# Mutating a nanobody against a DUF835 domain

The target is a DUF835 domain-containing protein from Methanomassiliicoccales.

Target sequence: MPGLTKIETRNEVSLEIGFGNGVPLIDRGRVYLVREKRMDKTIRLLQDFDYSGAATMCVSRTHPDLLRERLPGSEIEAIWLSERSGDNNISPDQLHKILHRIDHFLMRNKNSVVMLDGIEYLTLFNEFQKVQMFVEEVNDMIMTSGSILLMPVDPDALDTRSIARLSRYTEVI

Starting nanobody, numbered sequentially along the chain: DVQLVESGGGLVQPGGSLRLSCAASESIVGDYPMAWYRQGPGEQRELVAVILWTGGISYADSVKGRFTISRDNAKNMVYLLMSNLRPEDTAVYYCNRGKKGPWGQGTQVTVSS

Co-folded model of the target and the binder:
């Protein structure tokens, strides 16, 4: 059911994320596949949600320093999908570790938003069916936590069948 | 770096109106949250109004119903229309992208009989 999306985590300003005359584009408990090449829409949505006070986690193949440059003034929990060692680095072949970190974040943060960039990168290290199951598990967590997941995906980076399979459980924007 | 320049402030009687303008040096007004803040004498800066990238608008309770934020993406401008002004609206008004500085000089609004 459509409604206004409202995320409040810091008690600064209570904002509702909606477009036009109150018809929401982004609902809580939903996973959105954002079709784009360079995360421009996703970053802009994250900025709106951060302004609304949402706790934010980013899992990405983009280095956290670069993400923070694009989200100035935002406090984000960032996981770098990388084979390099580091406290907040997770190898793209370790889907269970990624899942655990997302679950831990969602349990601690009501009305939160998660960005998961790099689904195509994950498919380089895992069979697609495993990546699909991983996304379905995250979807379950998002639905039960009332949070929002944004997945920027370049539609040219995955074949049509793969996009269709991911789209079964996501809203495409 | 983006520069934001506020204008349109002045001296006005209680009950009067003013329209503040914010000119951005780059084409960013339609792509980011844009906000007006104000700071009265001896007070901390407070959020007055915000317009989100998605178009959502919110106001501080103290100005709701009297102030209107808007933007013109073609002119790269953000506006704050202030109506039914009160002495407690006296402050320096600033616009900003998101929550982060740097802050400009702002524009002074003084509501006095």
């Amino acid at each position: 059911m459509p409604g206004l999306t409202k995320i409040e985590t810091r008690n600064e300003v209570s904002l509702e994320i909606g477009f036009g005359n109150g018809v929401p584009l982004i609902d809580r408990g939903r996973v959105y596949l954002v079709r784009e090449k360079r995360m421009d829409k996703t970053i802009r949505l994250l900025q709106d949600f951060d302004y609304s006070g949402a706790a934010t986690m980013c899992v990405s193949r983009t280095h956290p320093d670069l993400l923070r440059e694009r989200l100035p003034g935002s406090e984000i929990e960032a996981i770098w999908l990388s084979e390099r060692s580091g406290d907040n680095n997770i190898s793209p072949d370790q889907l269970h570790k990624i899942l655990h970190r997302i679950d831990h974040f969602l349990m601690r943060n009501k009305n939160s938003v998660v960005m998961l960039d790099g689904i195509e990168y994950l498919t380089l290290f895992n069979e697609f069916q495993k990546v699909q199951m991983f996304v379905e598990e995250v979807n379950d967590m998002i639905m039960t936590s009332g949070s929002i997941l944004l997945m920027p995906v370049d539609p040219d980076a995955l074949d049509t069948r793969s996009i269709a399979r991911l789209s079964r459980y996501t809203e495409v924007i | 770096d983006v520069q934001l320049v506020e204008s349109g402030g002045g001296l006005v009687q209680p009950g009067g109106s003013l329209r503040l303008s914010c000119a951005a040096s780059e084409s960013i007004v339609g792509d980011y949250p844009m906000a007006w803040y104000r700071q009265g004498p001896g007070e901390q800066r407070e959020l007055v109004a915000v317009i989100l990238w998605t178009g959502g608008i919110s106001y501080a309770d103290s100005v709701k119903g009297r102030f209107t934020i808007s933007r013109d993406n073609a002119k790269n401008m953000v506006y704050l229309l202030m109506s039914n002004l009160r002495p407690e609206d006296t402050a320096v008004y600033y616009c900003n992208r998101g929550k982060k500085g740097p802050w400009g000089q702002g524009t002074q609004v003084t509501v006095s009989s």

Every structure here, and every gain, loss or tie, is a computed estimate rather than a measurement.

## 1. Val50Glu/Trp53Arg

Both mutations lie in the nanobody's CDR2. Val50 rests against the target's Tyr51, while Trp53 covers the target's Arg44 and Leu45 and hydrogen-bonds through its backbone to Asp48.

The variant is predicted to bind far worse, and the starting design remains the parent. No reliable pose emerges. Glutamate may bury a charge against an aromatic ring, and arginine may repel the target's Arg44, but the two effects cannot be separated.

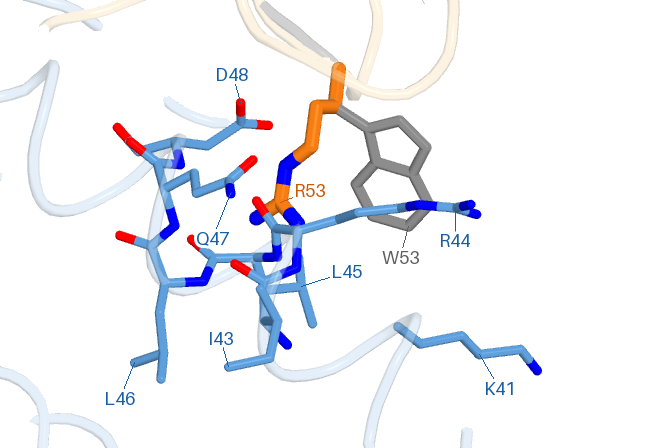
Trp53Arg, laid onto the parent's pose near the target's Arg44, Leu45 and Asp48, with the old side chain gray, the new one orange and target residues blue. Throughout, dashed lines are the polar contacts of just the one model drawn; the text goes by what most predictions agree on, which may be fewer bonds.

## 2. Val50Ile

Val50 changes alone, adding one carbon to the side chain that meets the target's Tyr51.

By the model, this variant is less likely to bind, and valine stays. Its placement on the target is uncertain. Since isoleucine is also hydrophobic and branched, the likely difficulty is a lack of room.

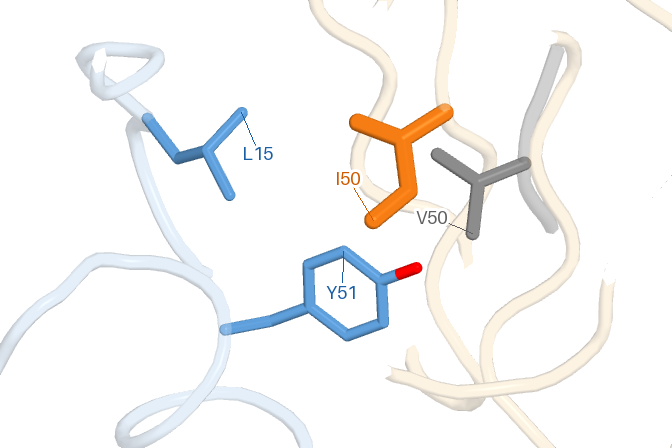
Val50Ile beside the target's Leu15 and Tyr51.

## 3. Ile28Thr

Ile28, in CDR1, has no consistent contact with the target. Threonine is smaller and more polar.

The variant is superior by the score and becomes the parent. Thr28 makes no lasting contact either, but the pose moves: the nanobody's Ala60 meets the target's Ile7, and its Lys99 loses a hydrogen bond to the backbone of the target's Asp50. These contacts do not explain the gain, which may arise indirectly through the shape of CDR1.

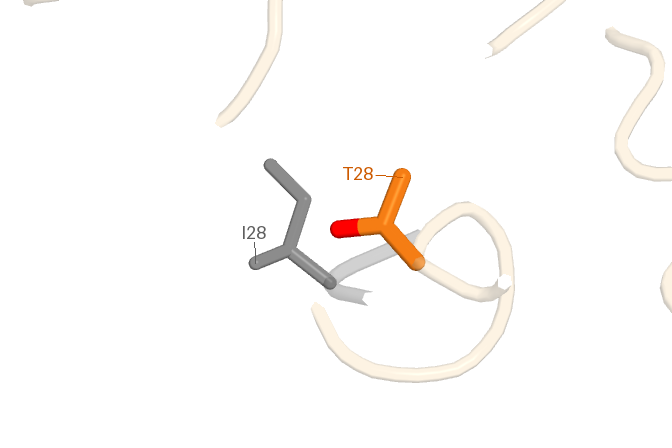
Ile28Thr, with no target residue near enough to draw.

## 4. Pro33Ser

Pro33 of CDR1 lies against Gln47 and Tyr51 on a target helix.

With serine, the nanobody is expected to be a much weaker binder, so the parent stands. The model cannot settle on a bound arrangement. Serine offers less nonpolar surface and frees a backbone that proline restrains, and either could matter.

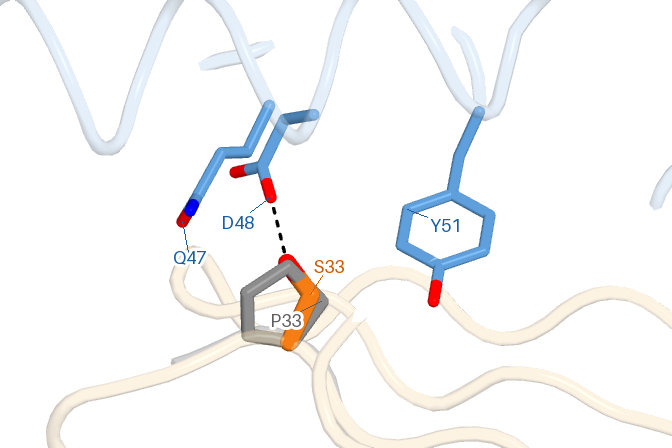
Pro33Ser near the target's Gln47, Asp48 and Tyr51.

## 5. Pro33Ile

The same proline, with its contacts to the target's Gln47 and Tyr51, is exchanged for a larger hydrophobic residue.

Predicted binding is far worse, and proline is kept. Again there is no dependable pose. With both a polar and a nonpolar replacement faring badly, the position probably needs proline's compact ring or its hold on the backbone.

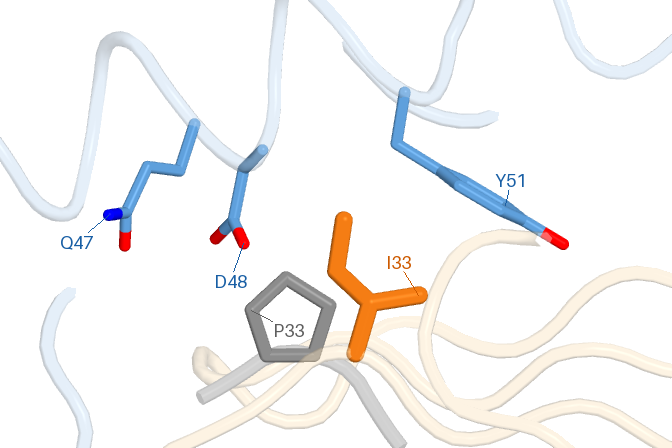
Pro33Ile near the target's Gln47, Asp48 and Tyr51.

## 6. Lys100His

Lys100, in CDR3, leans on Gly73 in a target loop.

The model finds the histidine variant more likely to bind, and it takes over as parent. His100 keeps the Gly73 contact and adds a hydrogen bond to the target's Asp50. The pose shifts, so that the nanobody's Thr54 and Lys99 bond to the target backbone at Gly18 and Asp50, respectively, while Ala60 leaves the target's Ile7. A short, polar ring plausibly combines packing and hydrogen bonding here better than flexible lysine can.

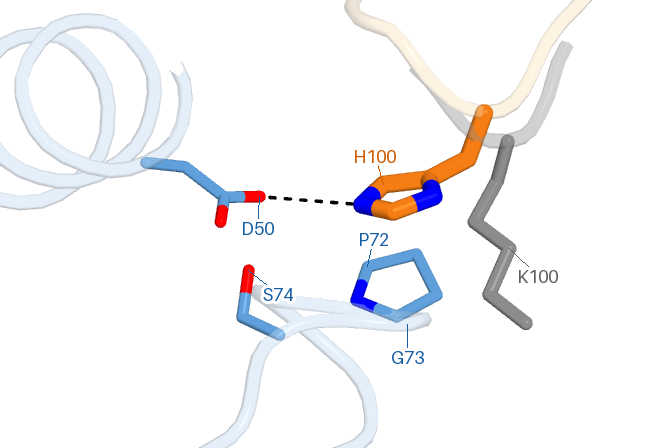
Lys100His among the target's Asp50, Pro72, Gly73 and Ser74.

## 7. Asp31Gly

Asp31 of CDR1 lies against the target's Arg44 and forms a salt bridge with it.

Predicted binding is about the same, and the parent is retained. Gly31 only grazes the target's Arg44 and Gln47, and in a shifted pose the nanobody's Thr54 loses its bond to Gly18. The salt bridge appears dispensable, perhaps because water competes for both charges.

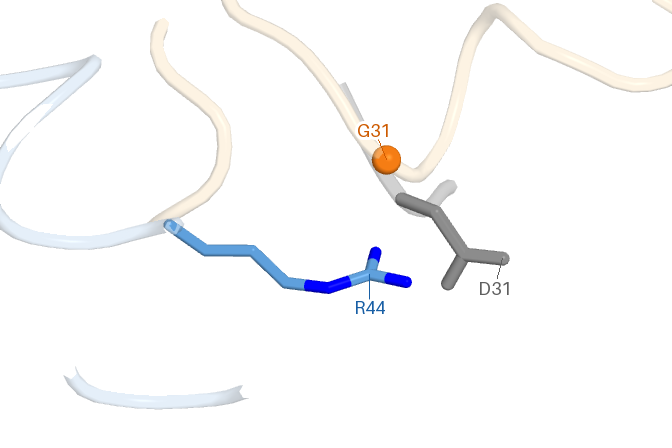
Asp31Gly opposite the target's Arg44.

## 8. Tyr59Ile

Tyr59, in CDR2, does not regularly touch the target.

The score barely distinguishes the variant from the parent, so tyrosine stays. Ile59 also lacks a stable contact, consistent with a position that contributes little to recognition.

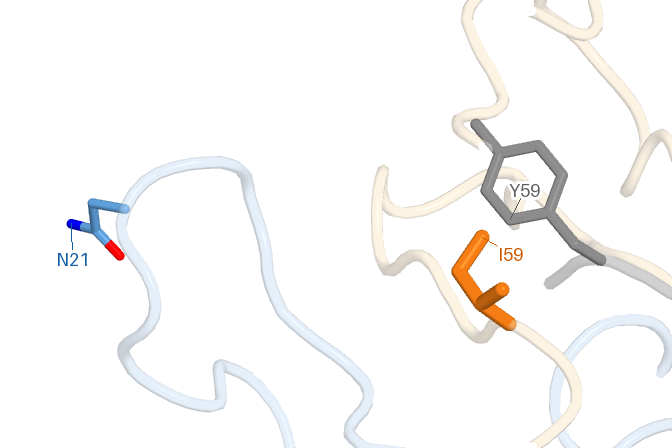
Tyr59Ile with the target's Asn21.

## 9. Leu52Trp

In the parent, Leu52 of CDR2 sits against the target's Ile17 and Asp48.

Tryptophan is expected to give a binder of similar strength and is not adopted. It keeps both contacts and reaches the target's Leu15, Tyr51 and Ser52. Elsewhere, gains such as a hydrogen bond from the nanobody's Tyr37 to Tyr51 come with losses, including its Thr54 side-chain bond to Asp48 and its Pro33 contact with Gln47. The larger ring seems to fit, at the price of disturbing its neighbors.

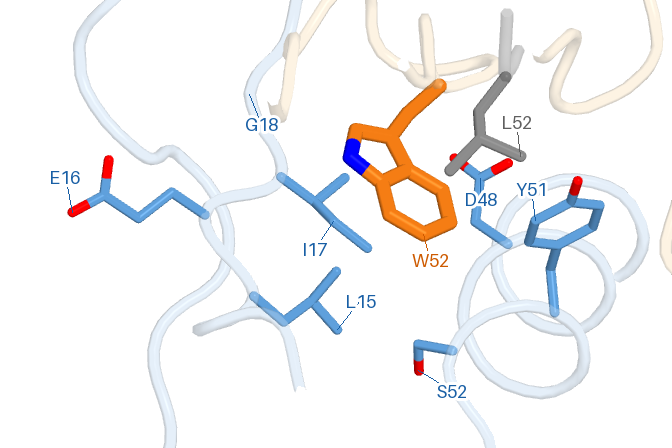
Leu52Trp among the target's Leu15, Ile17, Asp48, Tyr51 and Ser52.

## 10. Leu52Tyr/Gly56Arg

Two CDR2 residues change: Leu52, which touches the target's Ile17 and Asp48, and Gly56, whose backbone hydrogen-bonds to that of the target's Gly18.

The pair is inferior by the score, leaving the parent in place. Tyr52 meets the target's Asp48, Tyr51 and Ser52, while Arg56 lies against Ile17 and Leu25 without the backbone bond. The pose moves, and the nanobody's Thr54 loses its side-chain bond to Asp48. Because tryptophan is tolerated at 52, the loss of glycine's close backbone approach is a plausible cause, though neither mutation is tested alone.

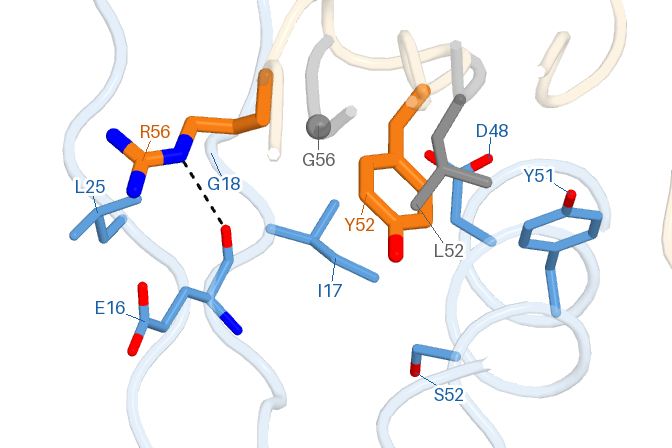
Leu52Tyr/Gly56Arg near the target's Ile17, Gly18, Leu25, Asp48 and Tyr51.

## 11. Tyr32Glu/Leu52Ala

Tyr32 of CDR1 rests on the target's Gln47, and Leu52 of CDR2 on its Ile17 and Asp48.

This variant is much less likely to bind, by the model, and is set aside. No convincing complex is found. Removing packing surface from two loops at once may be responsible, as may the added negative charge near the target's acidic helix residues.

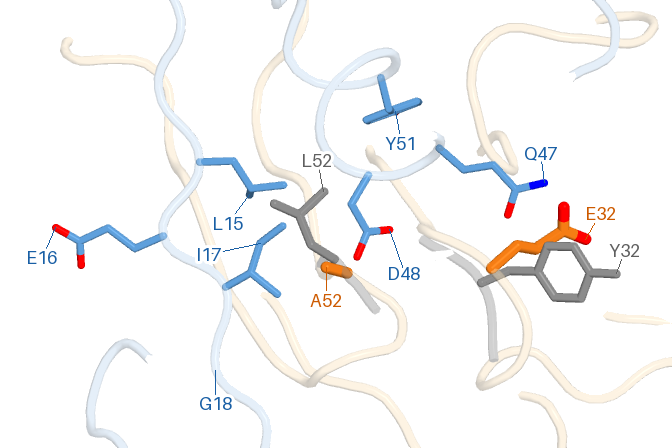
Tyr32Glu/Leu52Ala near the target's Ile17, Gln47, Asp48 and Tyr51.

## 12. Trp53Ala/Ser58Asn

In CDR2, Trp53 now spans the target's Lys41, Arg44 and Leu45, with its backbone bonded to Asp48. Ser58 has no persistent partner.

The double mutant is predicted to bind better and becomes the parent. Ala53 preserves the backbone bond and the Arg44 contact, and Asn58 reaches the target's Leu15. The nanobody's Tyr32 gains a contact with Pro72, and its Tyr37 replaces Asn96 as a hydrogen-bond partner of the target's Tyr51, although Lys99 loses its bond to the Asp50 backbone. The large ring is evidently unnecessary in this setting, but the gain could belong to either mutation or both.

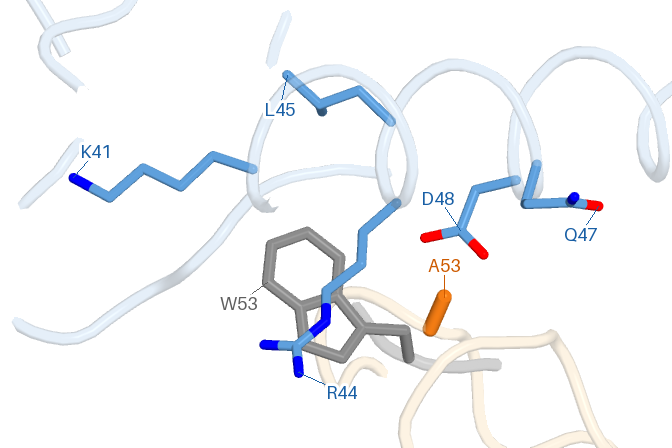
Trp53Ala near the target's Lys41, Arg44, Leu45 and Asp48.

## 13. Asp31Asn/Gly98Ala

Asp31 holds its salt bridge to the target's Arg44, while Gly98, in CDR3, just brushes the target's Tyr51.

A weaker binder is expected, so neither mutation is kept. Asn31 hydrogen-bonds to Arg44, and Ala98 only skims Gln47 and Tyr51. In CDR3, Lys99 gains a bond to the target's Tyr51 backbone but stops packing against Asp50, and His100 no longer rests on Ser74. The earlier tolerance of glycine at 31 points tentatively to Ala98, whose methyl group may reshape the loop.

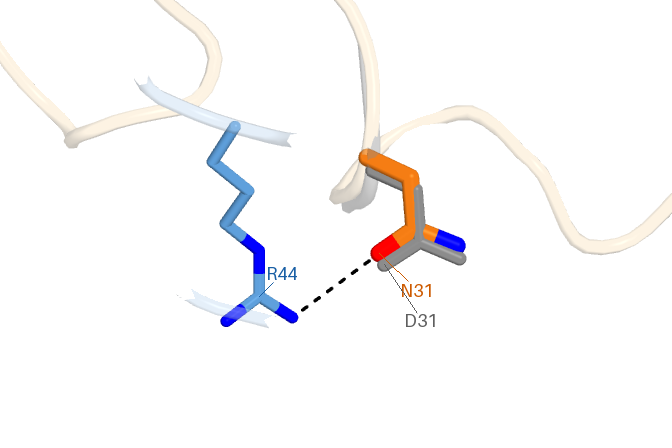
Asp31Asn opposite the target's Arg44.

## 14. Gly30Ser/His100Leu

Gly30 of CDR1 scarcely meets the target's Arg44. His100 hydrogen-bonds to the target's Asp50 and Gly73 backbone, and lies against Gly73 and Ser74.

By the score the variant is inferior, and the parent continues. Ser30 remains marginal, while Leu100 makes only glancing contact with the target's Leu4 and Gly73. Leucine's side chain cannot form hydrogen bonds, which probably explains the decline, although serine may contribute.

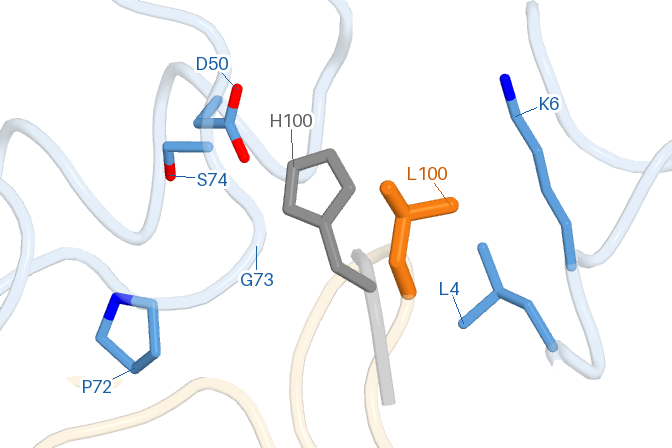
His100Leu near the target's Leu4, Asp50, Gly73 and Ser74.

## 15. Gly98Glu/His100Phe

Both mutations fall in CDR3, at Gly98, lightly touching the target's Tyr51, and His100, bonded to its Asp50 and Gly73.

The variant is predicted to bind far worse and is dropped. Glu98 hardly reaches the target's Pro72 and Gly73, and Phe100 holds no contact. A ring without histidine's nitrogens seems insufficient, though glutamate may also distort the loop or repel the target's Asp50.

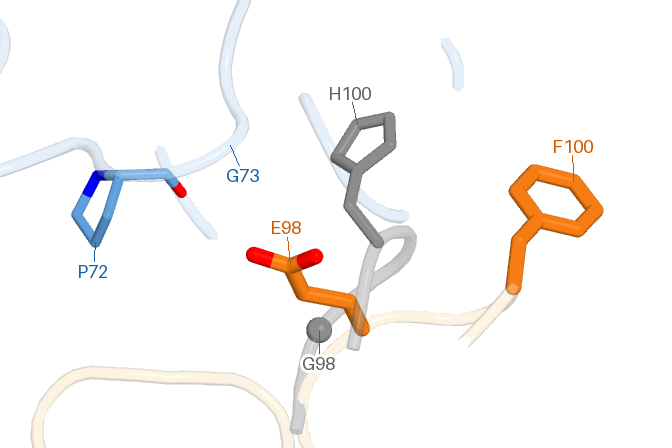
Gly98Glu/His100Phe near the target's Pro72 and Gly73, with the old binder laid onto the new pose.

## 16. Thr54Lys/Gly98Asp

Thr54 of CDR2 hydrogen-bonds to the target's Gly18 backbone and, through both backbone and side chain, to Asp48. It also nestles against Phe19, Arg44 and Leu45. Gly98 has only its slight contact with the target's Tyr51.

The model makes this variant far less likely to bind, and the parent is unchanged. No trustworthy pose results. Lysine is probably too long for threonine's snug polar site, but every variant replacing Gly98 has also fared worse, so the cause remains ambiguous.

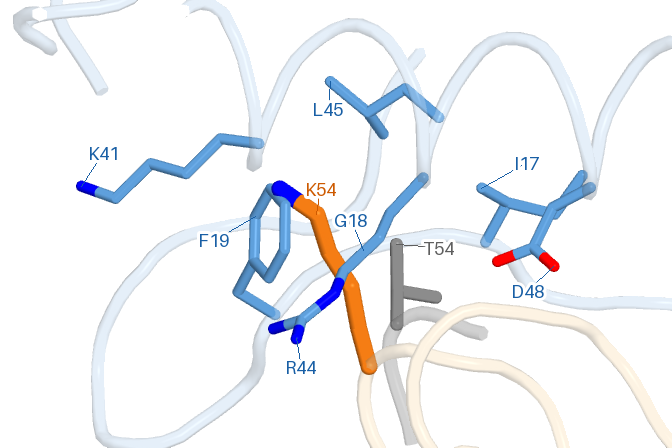
Thr54Lys, laid onto the parent's pose among the target's Gly18, Phe19, Arg44, Leu45 and Asp48.

## What the target asks of a binder

The best design comes from round 12 and carries Ile28Thr/Trp53Ala/Ser58Asn/Lys100His. It is predicted to bind far better than the starting nanobody, with a confidently modelled interface.

Final sequence: DVQLVESGGGLVQPGGSLRLSCAASESTVGDYPMAWYRQGPGEQRELVAVILATGGINYADSVKGRFTISRDNAKNMVYLLMSNLRPEDTAVYYCNRGKHGPWGQGTQVTVSS

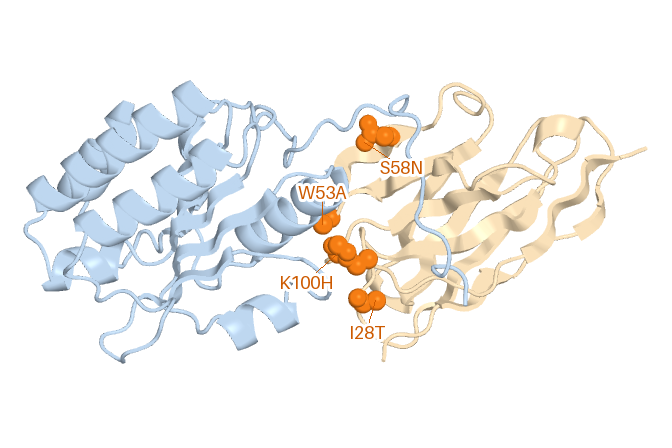
The final complex, with the target pale blue, the nanobody pale orange and side chains that differ from the start as orange spheres.

The predictions favor a close fit to the target helix running from Arg44 to Tyr51. The target's Tyr51 is met by compact nonpolar residues, the nanobody's Pro33 and Val50, and by a hydrogen bond from framework Tyr37. The target's Asp48 is held by the nanobody's backbone at 53 and 54 and by the small hydroxyl-bearing side chain of Thr54, which also links to Gly18. At nanobody position 100, histidine is preferred, bridging the target's Asp50 and Gly73 loop.

Around this core, the predictions support an aromatic residue at nanobody position 32, a sizeable hydrophobic one at 52 and glycines at 56 and 98, though this evidence comes mostly from paired mutations. Threonine at 28 helps without touching the target, and alanine at 53 with asparagine at 58 is favored as a pair. Position 59 and the charge at 31 appear to matter little.

The changes to avoid, by the model, are replacing Pro33, enlarging or charging Val50 and, less certainly, putting a long charged residue at 54 or a purely nonpolar one at 100. Extra bulk brings no predicted advantage at 52 and is not needed at 53.